Engineer: The target is a GST N-terminal domain-containing protein: MFVKALRVGLGQLIIFIDFITRPRKQQRPVAAQTQVEQAAKGLTLYQFHACPFCVKTRRTLRRLNVPVALRDAKNNEQDRQTLLEQGGKIKVPCLRIEENGQTTWMYESKVIIEYLDKRFAAA

The starting nanobody, numbered sequentially along its chain, is: DVQLVESGGGVVQPGGSLRLSCVASGYTSSIILMGWYRQAPGKEREKVAHIISPESPEYADSAKGRFTISRDESKNTVYLQMNSLRPEDTAAYYCRALGLTPGGAYWGQGTLVTVSS

Computed backbone of the complex, before any changes:
């Protein structure tokens, strides 16, 4: 009788401990992830949800745990117009990089993924 | 702590060719991307091309088919081969580098390209 109650209590404790100790989506020490999140504030990805190259780029961001803002250049007219006027063409994916008042517009998923890997993989 | 020095600019006739070079010095191991921008008088600075590795060049539409960017990491140098030059290509051409850390965006001082008969 007490063995069953102890097993249930142990199961609840394990569930509770797993919940409170479960890893965040971050894969880095807290200080390193804070630096990544700060750097990501300057990054914006213009993309279409169903575009295969955009999917590949978003999966790279998930793997690197870099919380980059997404803009919907397909359905949001303002985001599409910004991409055209400031980036130069309506082509996705496109990464906008803002650092110290300077903006860089980077096209081509292969270039974007290589940049993200080189910048964040060792972070 | 990264310095960029451009060379190869000059005066050329329409249809001619020029090759620009940009040598990086200082903390060059931090450089991820190199590229070329240009600014014609009275216009905003615009991208011409970017490169990280030989398999990953990116060109502005105005440069496709006429310009080729290449990078030699062993020499810390990026090149821009400009063919079939037109008068509208007349501009100051600037080398750019993007590095690993925030604030790691660098510019060269520019090299002038003039295309006129």
């Amino acid at each position: 009788m007490f063995v069953k109650a102890l097993r249930v209590g142990l199961g609840q404790l394990i569930i509770f401990i797993d919940f409170i100790t479960r890893p965040r989506k971050q894969q880095r020490p807290v200080a390193a992830q804070t630096q990544v999140e700060q750097a990501a504030k300057g990054l914006t990805l213009y993309q279409f949800h169903a575009c295969p190259f955009c999917v590949k780029t978003r999966r790279t961001l998930r793997r690197l745990n870099v919380p980059v803002a997404l803009r919907d250049a397909k359905n949001n007219e303002q985001d599409r117009q910004t991409l055209l006027e400031q980036g130069g063409k309506i082509k996705v994916p496109c990464l906008r990089i803002e650092e110290n008042g300077q903006t860089t517009w980077m096209y081509e998923s292969k270039v974007i993924i290589e940049y993200l890997d080189k910048r964040f993989a060792a972070a | 702590d990264v310095q960029l020095v451009e060379s190869g600019g000059g005066v050329v006739q329409p249809g001619g060719s020029l090759r620009l070079s940009c040598v990086a010095s200082g903390y060059t191991s931090s450089i991820i991307l190199m590229g070329w921008y240009r600014q014609a008088p009275g216009k905003e600075r615009e991208k011409v091309a970017h490169i990280i590795s030989p398999e990953s060049p990116e060109y502005a539409d105005s440069a496709k088919g006429r310009f080729t960017i290449s990078r030699d990491e062993s020499k810390n140098t990026v090149y821009l081969q400009m063919n079939s030059l037109r008068p509208e290509d007349t501009a100051a051409y600037y080398c750019r580098a993007l590095g690993l850390t925030p604030g790691g965006a660098y510019w060269g001082q520019g090299t002038l390209v003039t295309v006129s008969s």

All structures and changes in binding here are predictions, not measurements.

The first trial is L100R in CDR3, where Leu100 only grazes the target's Lys118 and Arg119. Is that a predicted gain, loss or neutral change?

Analyst: A gain, so L100R is carried forward. Arg100 hydrogen-bonds to the backbone of target Lys118 and lies against Arg119, while the backbone of binder Gly103 gains a hydrogen bond to target Glu99. Arginine's reach and polar tip probably supply what leucine cannot.

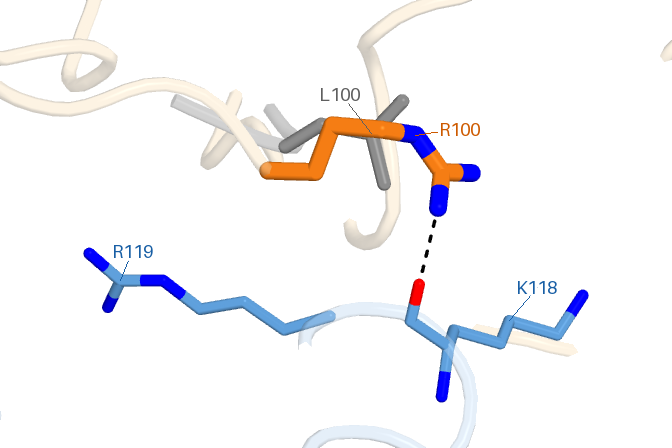
L100R beside target Lys118 and Arg119, with the old side chain gray, the new one orange and target residues blue. Here and below, any dashes link polar atoms that lie close in one sampled model; only those that persist from model to model count as bonds in the text.

Engineer: Next come E58Y and R100S. Glu58 in CDR2 rests against target Tyr107 and hydrogen-bonds to its backbone, and Arg100 has the contacts just described. Is the pair tolerated?

Analyst: No, predicted affinity falls sharply. Tyr58 hydrogen-bonds to target Lys89 and contacts Tyr107 and Glu108, while Ser100 hardly reaches Arg119. Both hydrogen bonds to the target's backbone disappear, a plausible cause, though the two effects cannot be separated.

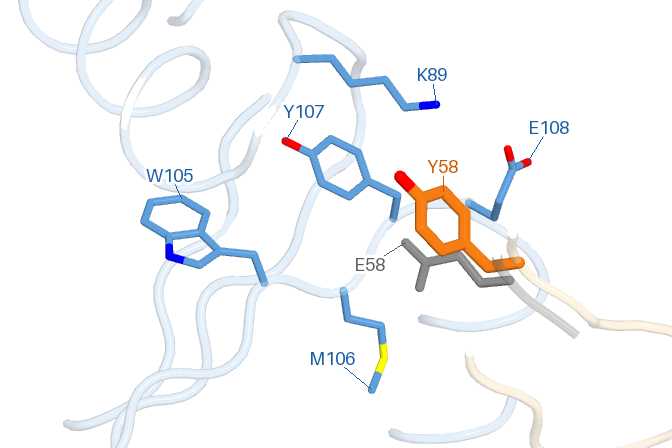
E58Y with target Lys89, Trp105, Met106, Tyr107 and Glu108.

Engineer: Thr101 in CDR3 just brushes target Glu99. Would T101Y bind more weakly or more strongly than the parent?

Analyst: Probably neither; the predictions are roughly equal, and Thr101 stays. Tyrosine also just brushes Glu99, so its ring apparently finds little to engage.

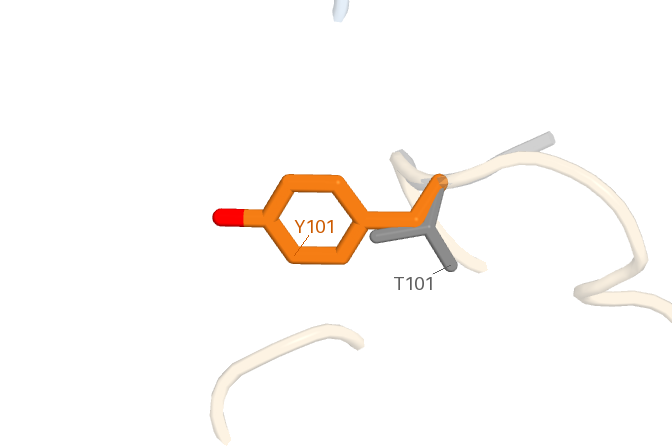
T101Y, with no target residue near enough to draw.

Engineer: Ile32 in CDR1 sits against the target's helical Tyr115, Lys118 and Arg119. Is I32L a gain, a loss or neutral?

Analyst: A predicted loss. Leu32 keeps all three partners and binder Glu58 picks up target Met106, but binder Ile52 loses target Val111, and binder Leu98 loses target Ile97 and Tyr115. Moving the side chain's branch point seems to unsettle the neighboring packing.

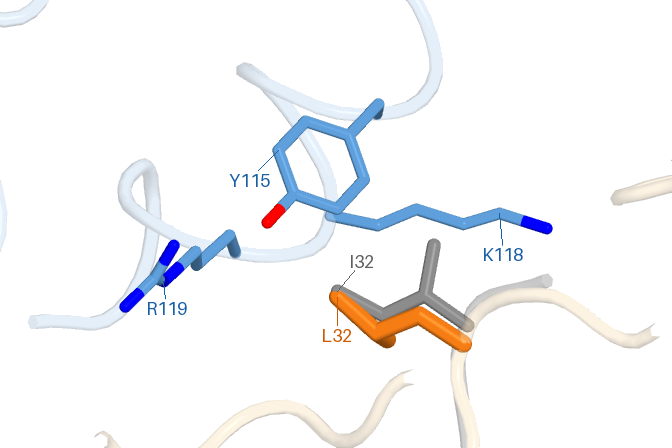
I32L with target Tyr115, Lys118 and Arg119.

Engineer: Pro102 in CDR3 makes only glancing contact with target Glu99. Is P102I tolerated?

Analyst: Yes, and predicted affinity even improves, making this the parent. Ile102 settles against Gln38 and Ala39 on another target helix. Binder His50 gains contact with target Met106, and the backbone of binder Arg100 hydrogen-bonds to target Arg119. The likely benefits are extra nonpolar contact and a backbone freed from proline's ring.

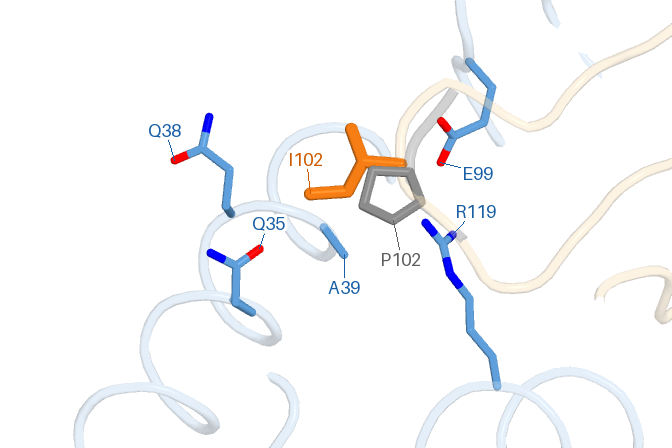
P102I with target Gln35, Gln38, Ala39, Glu99 and Arg119.

Engineer: Now T101E with G103Y. Thr101 skims target Glu99 and Arg119, and Gly103 in CDR3 bonds to Glu99 through its backbone. Weaker or stronger?

Analyst: Weaker, the prediction says. Glu101 remains peripheral, while Tyr103 keeps the backbone bond and adds both a hydrogen bond and packing with target Asn100. The contacts do not explain the loss, and neither substitution can be singled out.

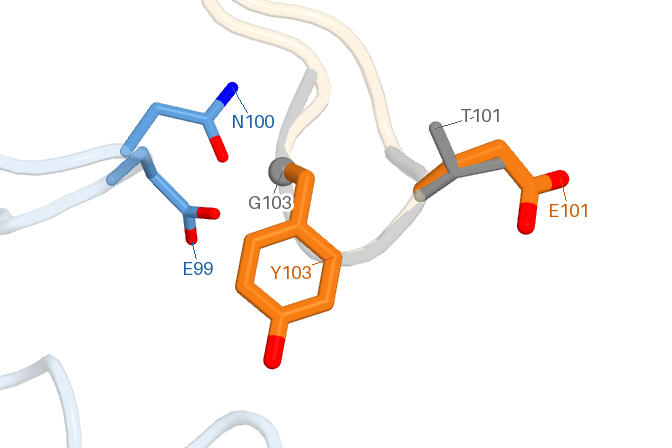
G103Y and T101E with target Glu99 and Asn100.

Engineer: E58D comes with I102P. Glu58 bonds to the backbone of target Tyr107, and Ile102 leans on target Gln38 and Ala39. Gain, loss or neutral?

Analyst: A predicted loss. The shorter Asp58 drops that bond and sits near the like charge of target Glu108. Pro102 leaves the helix, and the contacts that came with isoleucine vanish, as does framework Lys47's bond to the backbone of target Trp105. Undoing P102I probably contributes, so the cost of E58D alone is unknown.

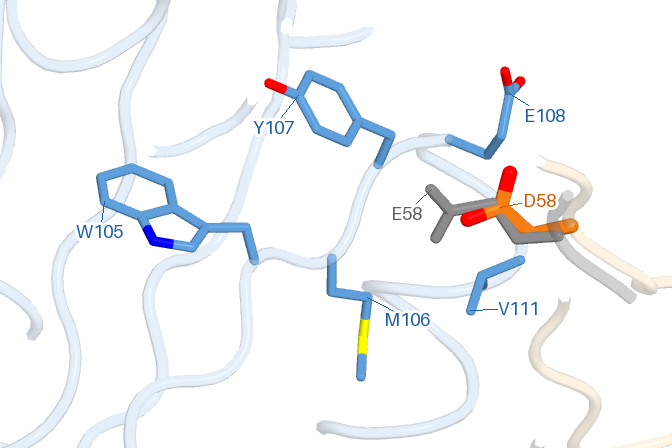
E58D with target Trp105, Met106, Tyr107, Glu108 and Val111.

Engineer: T101Y returns, now beside Ile102, with Thr101 lightly touching target Glu99 and Arg119. Is it tolerated?

Analyst: Yes, with predicted affinity about unchanged, so the parent stands. Tyr101 makes the same faint contacts, suggesting that this position lies at the rim of the interface.

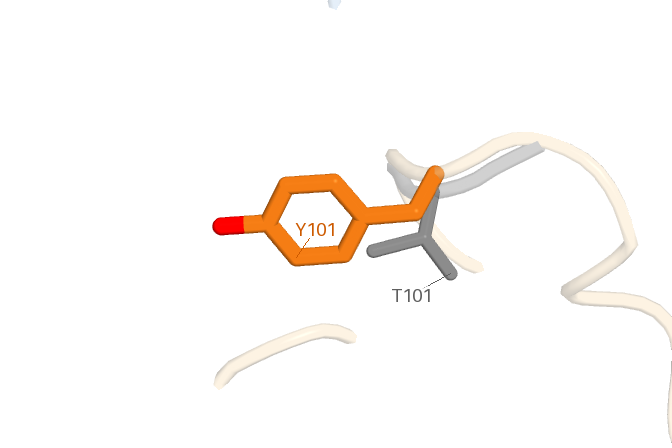
T101Y, with no target residue within drawing range.

Engineer: G99R and G103A both alter CDR3. Gly99 grazes target Arg119, and Gly103 has its backbone bond to target Glu99. Would binding be weaker or stronger?

Analyst: Much weaker, by prediction. Arg99 finds no lasting partner, Ala103 loses the bond and merely brushes target Asn100, and binder Ile102 slips off target Gln38. One or both glycines may permit a loop shape that larger residues disfavor.

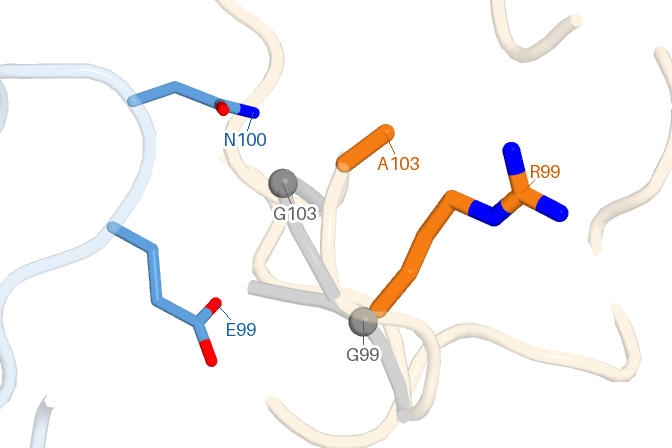
G103A and G99R with target Glu99 and Asn100.

Engineer: Ile52 in CDR2 nestles against target Glu114, Tyr115 and Lys118. How would you label I52R?

Analyst: A large predicted loss. The variant has no reliable modelled placement on the target, so its contacts are unknown. A long, charged side chain probably fits poorly where isoleucine covers the helix, especially beside positive Lys118.

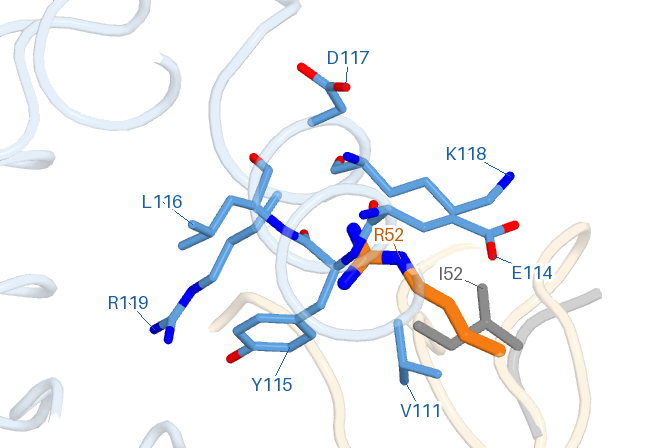
I52R laid onto the parent's pose, with target Val111 and Glu114 through Arg119.

Engineer: Next are I32E and E58I. Ile32 contacts target Tyr115, Lys118 and Arg119, while Glu58 bonds to the backbone of target Tyr107. Are they tolerated?

Analyst: No, predicted affinity drops steeply, and again the binding arrangement is too uncertain to read. Glutamate would put charge against the tyrosine ring, and isoleucine's side chain cannot hydrogen-bond. Either or both could be responsible.

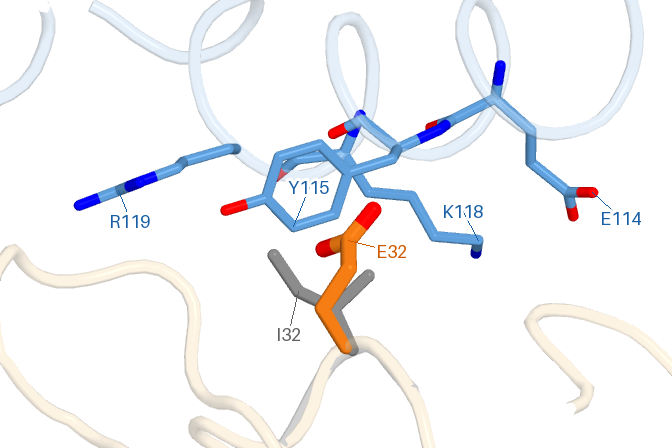
I32E laid onto the parent's pose, with target Glu114, Tyr115, Lys118 and Arg119.

Engineer: Back to Ile52, against target Glu114, Tyr115 and Lys118. Would I52L bind more weakly or more strongly?

Analyst: More weakly, most likely. In the model, Leu52 keeps Glu114 and Tyr115 but loses Lys118, and binder Ser56 comes away from target Val111. Since leucine is similarly hydrophobic, isoleucine's shape appears to matter too.

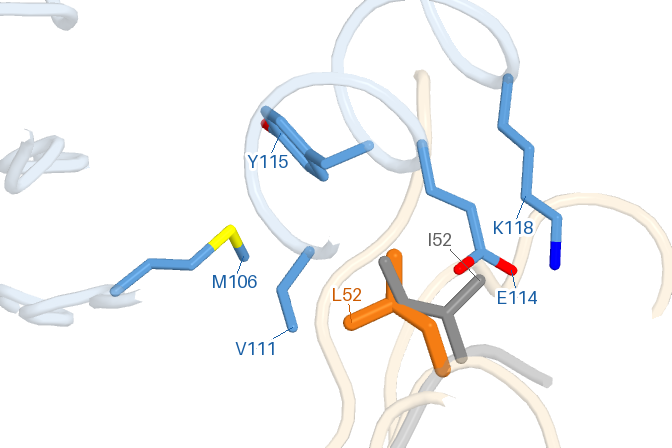
I52L with target Met106, Val111, Glu114, Tyr115 and Lys118.

Engineer: Gly104 in CDR3 has only slight contact with target Glu99. Is G104K a gain, a loss or neutral?

Analyst: A predicted loss. Lys104 forms no salt bridge with Glu99. Meanwhile binder Arg100 loses its packing against target Arg119, binder Ile102 leaves target Gln38, and binder Gly103 loses its bond to Glu99. A side chain here probably reshapes the loop.

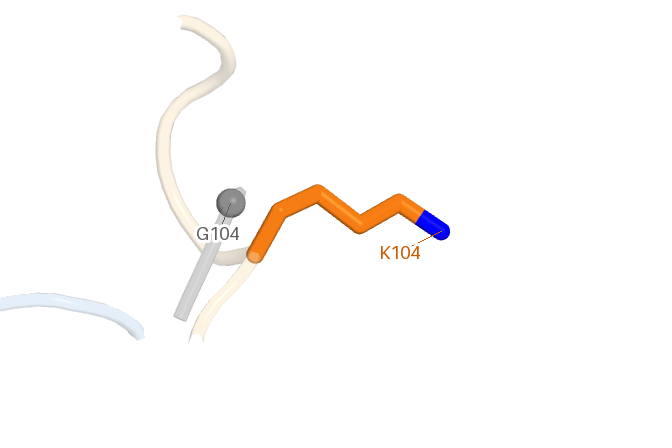
G104K, with no target residue close enough to show.

Engineer: I32V is paired with G104L. Ile32 meets target Tyr115, Lys118 and Arg119, and Gly104 skims target Glu99. Is this tolerated?

Analyst: No, much of the predicted affinity is lost. The smaller Val32 misses Arg119, and Leu104 still only skims Glu99. The backbone of binder Gly103 gains a bond to target Asn100, but binder Ile102 loses target Gln38. Thinner packing and a disturbed loop may both contribute.

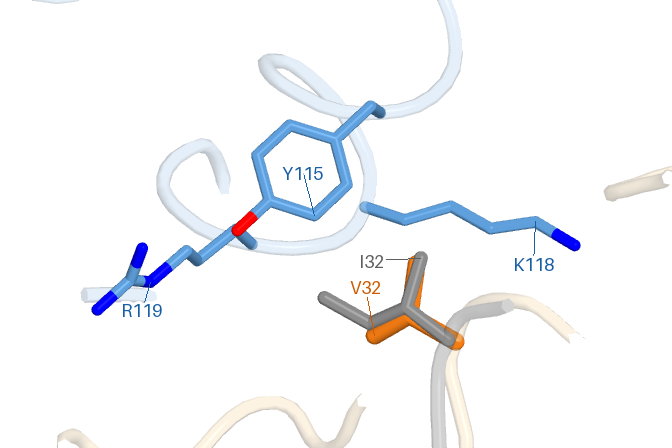
I32V with target Tyr115, Lys118 and Arg119.

Engineer: What about G103S alone, where the glycine's backbone bonds to target Glu99? Weaker or stronger?

Analyst: Weaker, as modelled. Ser103 bonds through its backbone to target Asn100 instead. Binder Ile102 loses both target Gln38 and Ala39, and binder Arg100 stops resting against target Arg119. Even a small side chain seems to shift this loop, consistent with the losses in the pairs containing tyrosine or alanine here.

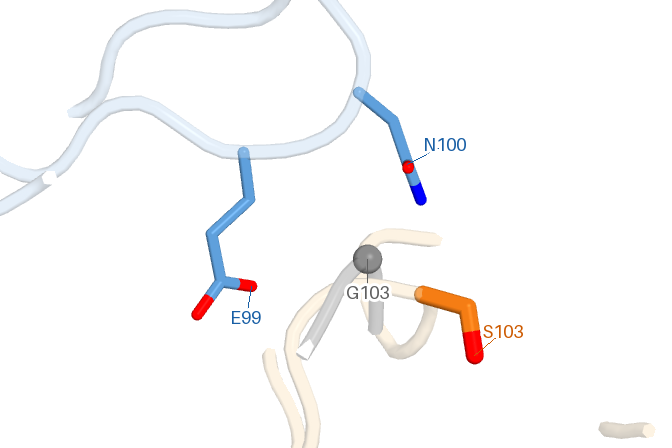
G103S with target Glu99 and Asn100.

Engineer: Now P57T with A105G. Pro57 in CDR2 grazes target Val111, and Ala105 in CDR3 sits against target Glu99. Gain, loss or neutral?

Analyst: A predicted gain, and both substitutions enter the parent. Thr57 lightly touches target Glu108 and Val111, Gly105 brushes target Gln102, and binder Glu58 gains packing with Glu108. However, binder His50 loses target Met106, binder Glu55 loses its backbone bond to target Lys110, and binder Arg100 loses its packing against target Arg119. The contacts offer no clear explanation. Added backbone freedom may help, but neither substitution can take the credit alone.

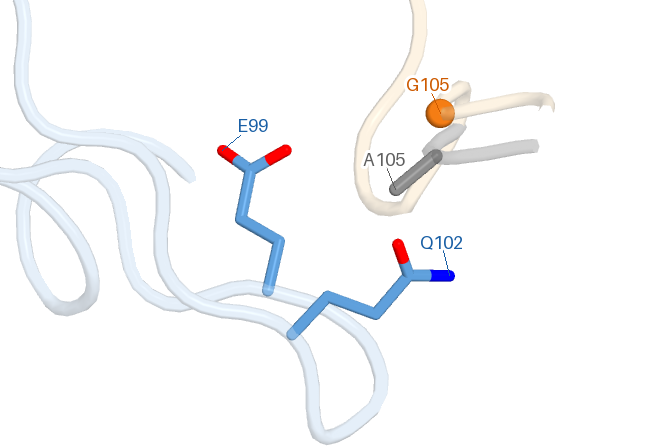
A105G with target Glu99 and Gln102.

Engineer: His50 in CDR2 now only brushes the target's strand residues Thr104 and Trp105. Is H50R tolerated?

Analyst: No, predicted affinity falls a long way, and His50 stays. Arg50 hydrogen-bonds to the backbone of Trp105, but binder Lys47 loses its own bond there, and binder Leu98 loses Thr104. Arginine seems to displace existing interactions in making its own.

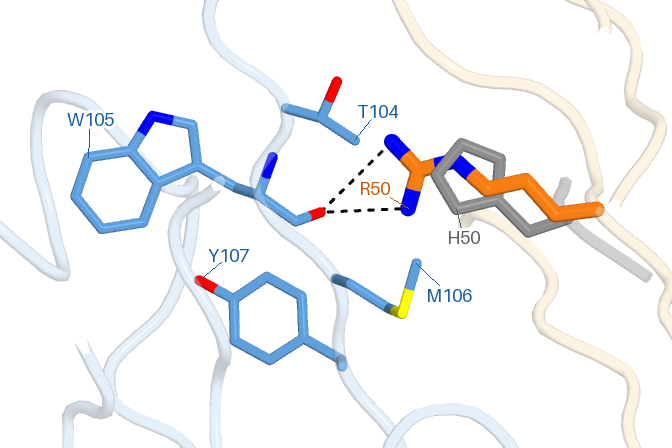
H50R with target Thr104, Trp105, Met106 and Tyr107.

Engineer: Which design comes out best overall?

Analyst: The one carrying P57T, L100R, P102I and A105G. It has a confidently modelled interface and is predicted to bind far better than the start. Its sequence is: DVQLVESGGGVVQPGGSLRLSCVASGYTSSIILMGWYRQAPGKEREKVAHIISPESTEYADSAKGRFTISRDESKNTVYLQMNSLRPEDTAAYYCRALGRTIGGGYWGQGTLVTVSS

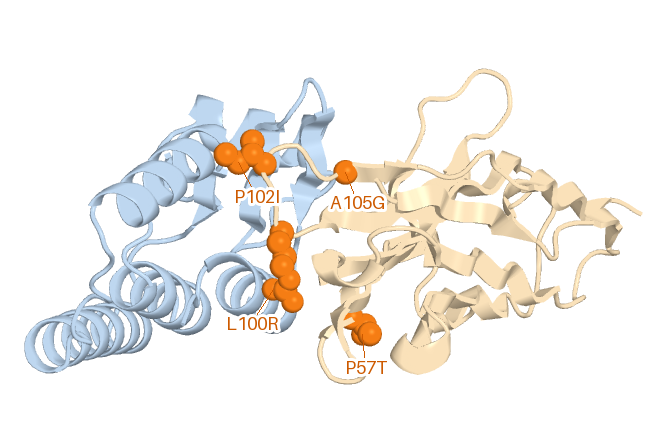
The final complex, with the target pale blue, the binder pale orange and side chains that differ from the start as orange spheres.

Engineer: So what does this target want from a binder?

Analyst: The predictions favor isoleucine at binder positions 32 and 52, covering the target helix around Tyr115 and Lys118. Even leucine does worse at either. They also favor hydrogen bonds to the target's backbone: binder Lys47 to Trp105, Glu58 to Tyr107 and Arg100 to Lys118. Position 102 prefers isoleucine to proline, reaching target Ala39. Thr57 and Gly105 are favored as a pair, and position 101 accepts threonine or tyrosine.

Other modelled contacts persist but go untested. Binder Ser53 and Ser56 bond to target Glu114, binder Asp61 forms a salt bridge with target Lys89, binder Arg96 and Trp107 bond to target Gln102, and binder Leu98 rests against target Thr104.

The predictions disfavor arginine at binder positions 50 and 52, and replacing Gly103 or Gly104. Changing Glu58 or Gly99 also looks risky, though that evidence comes only from paired substitutions. Above all, they discourage adding a contact at the expense of those around it.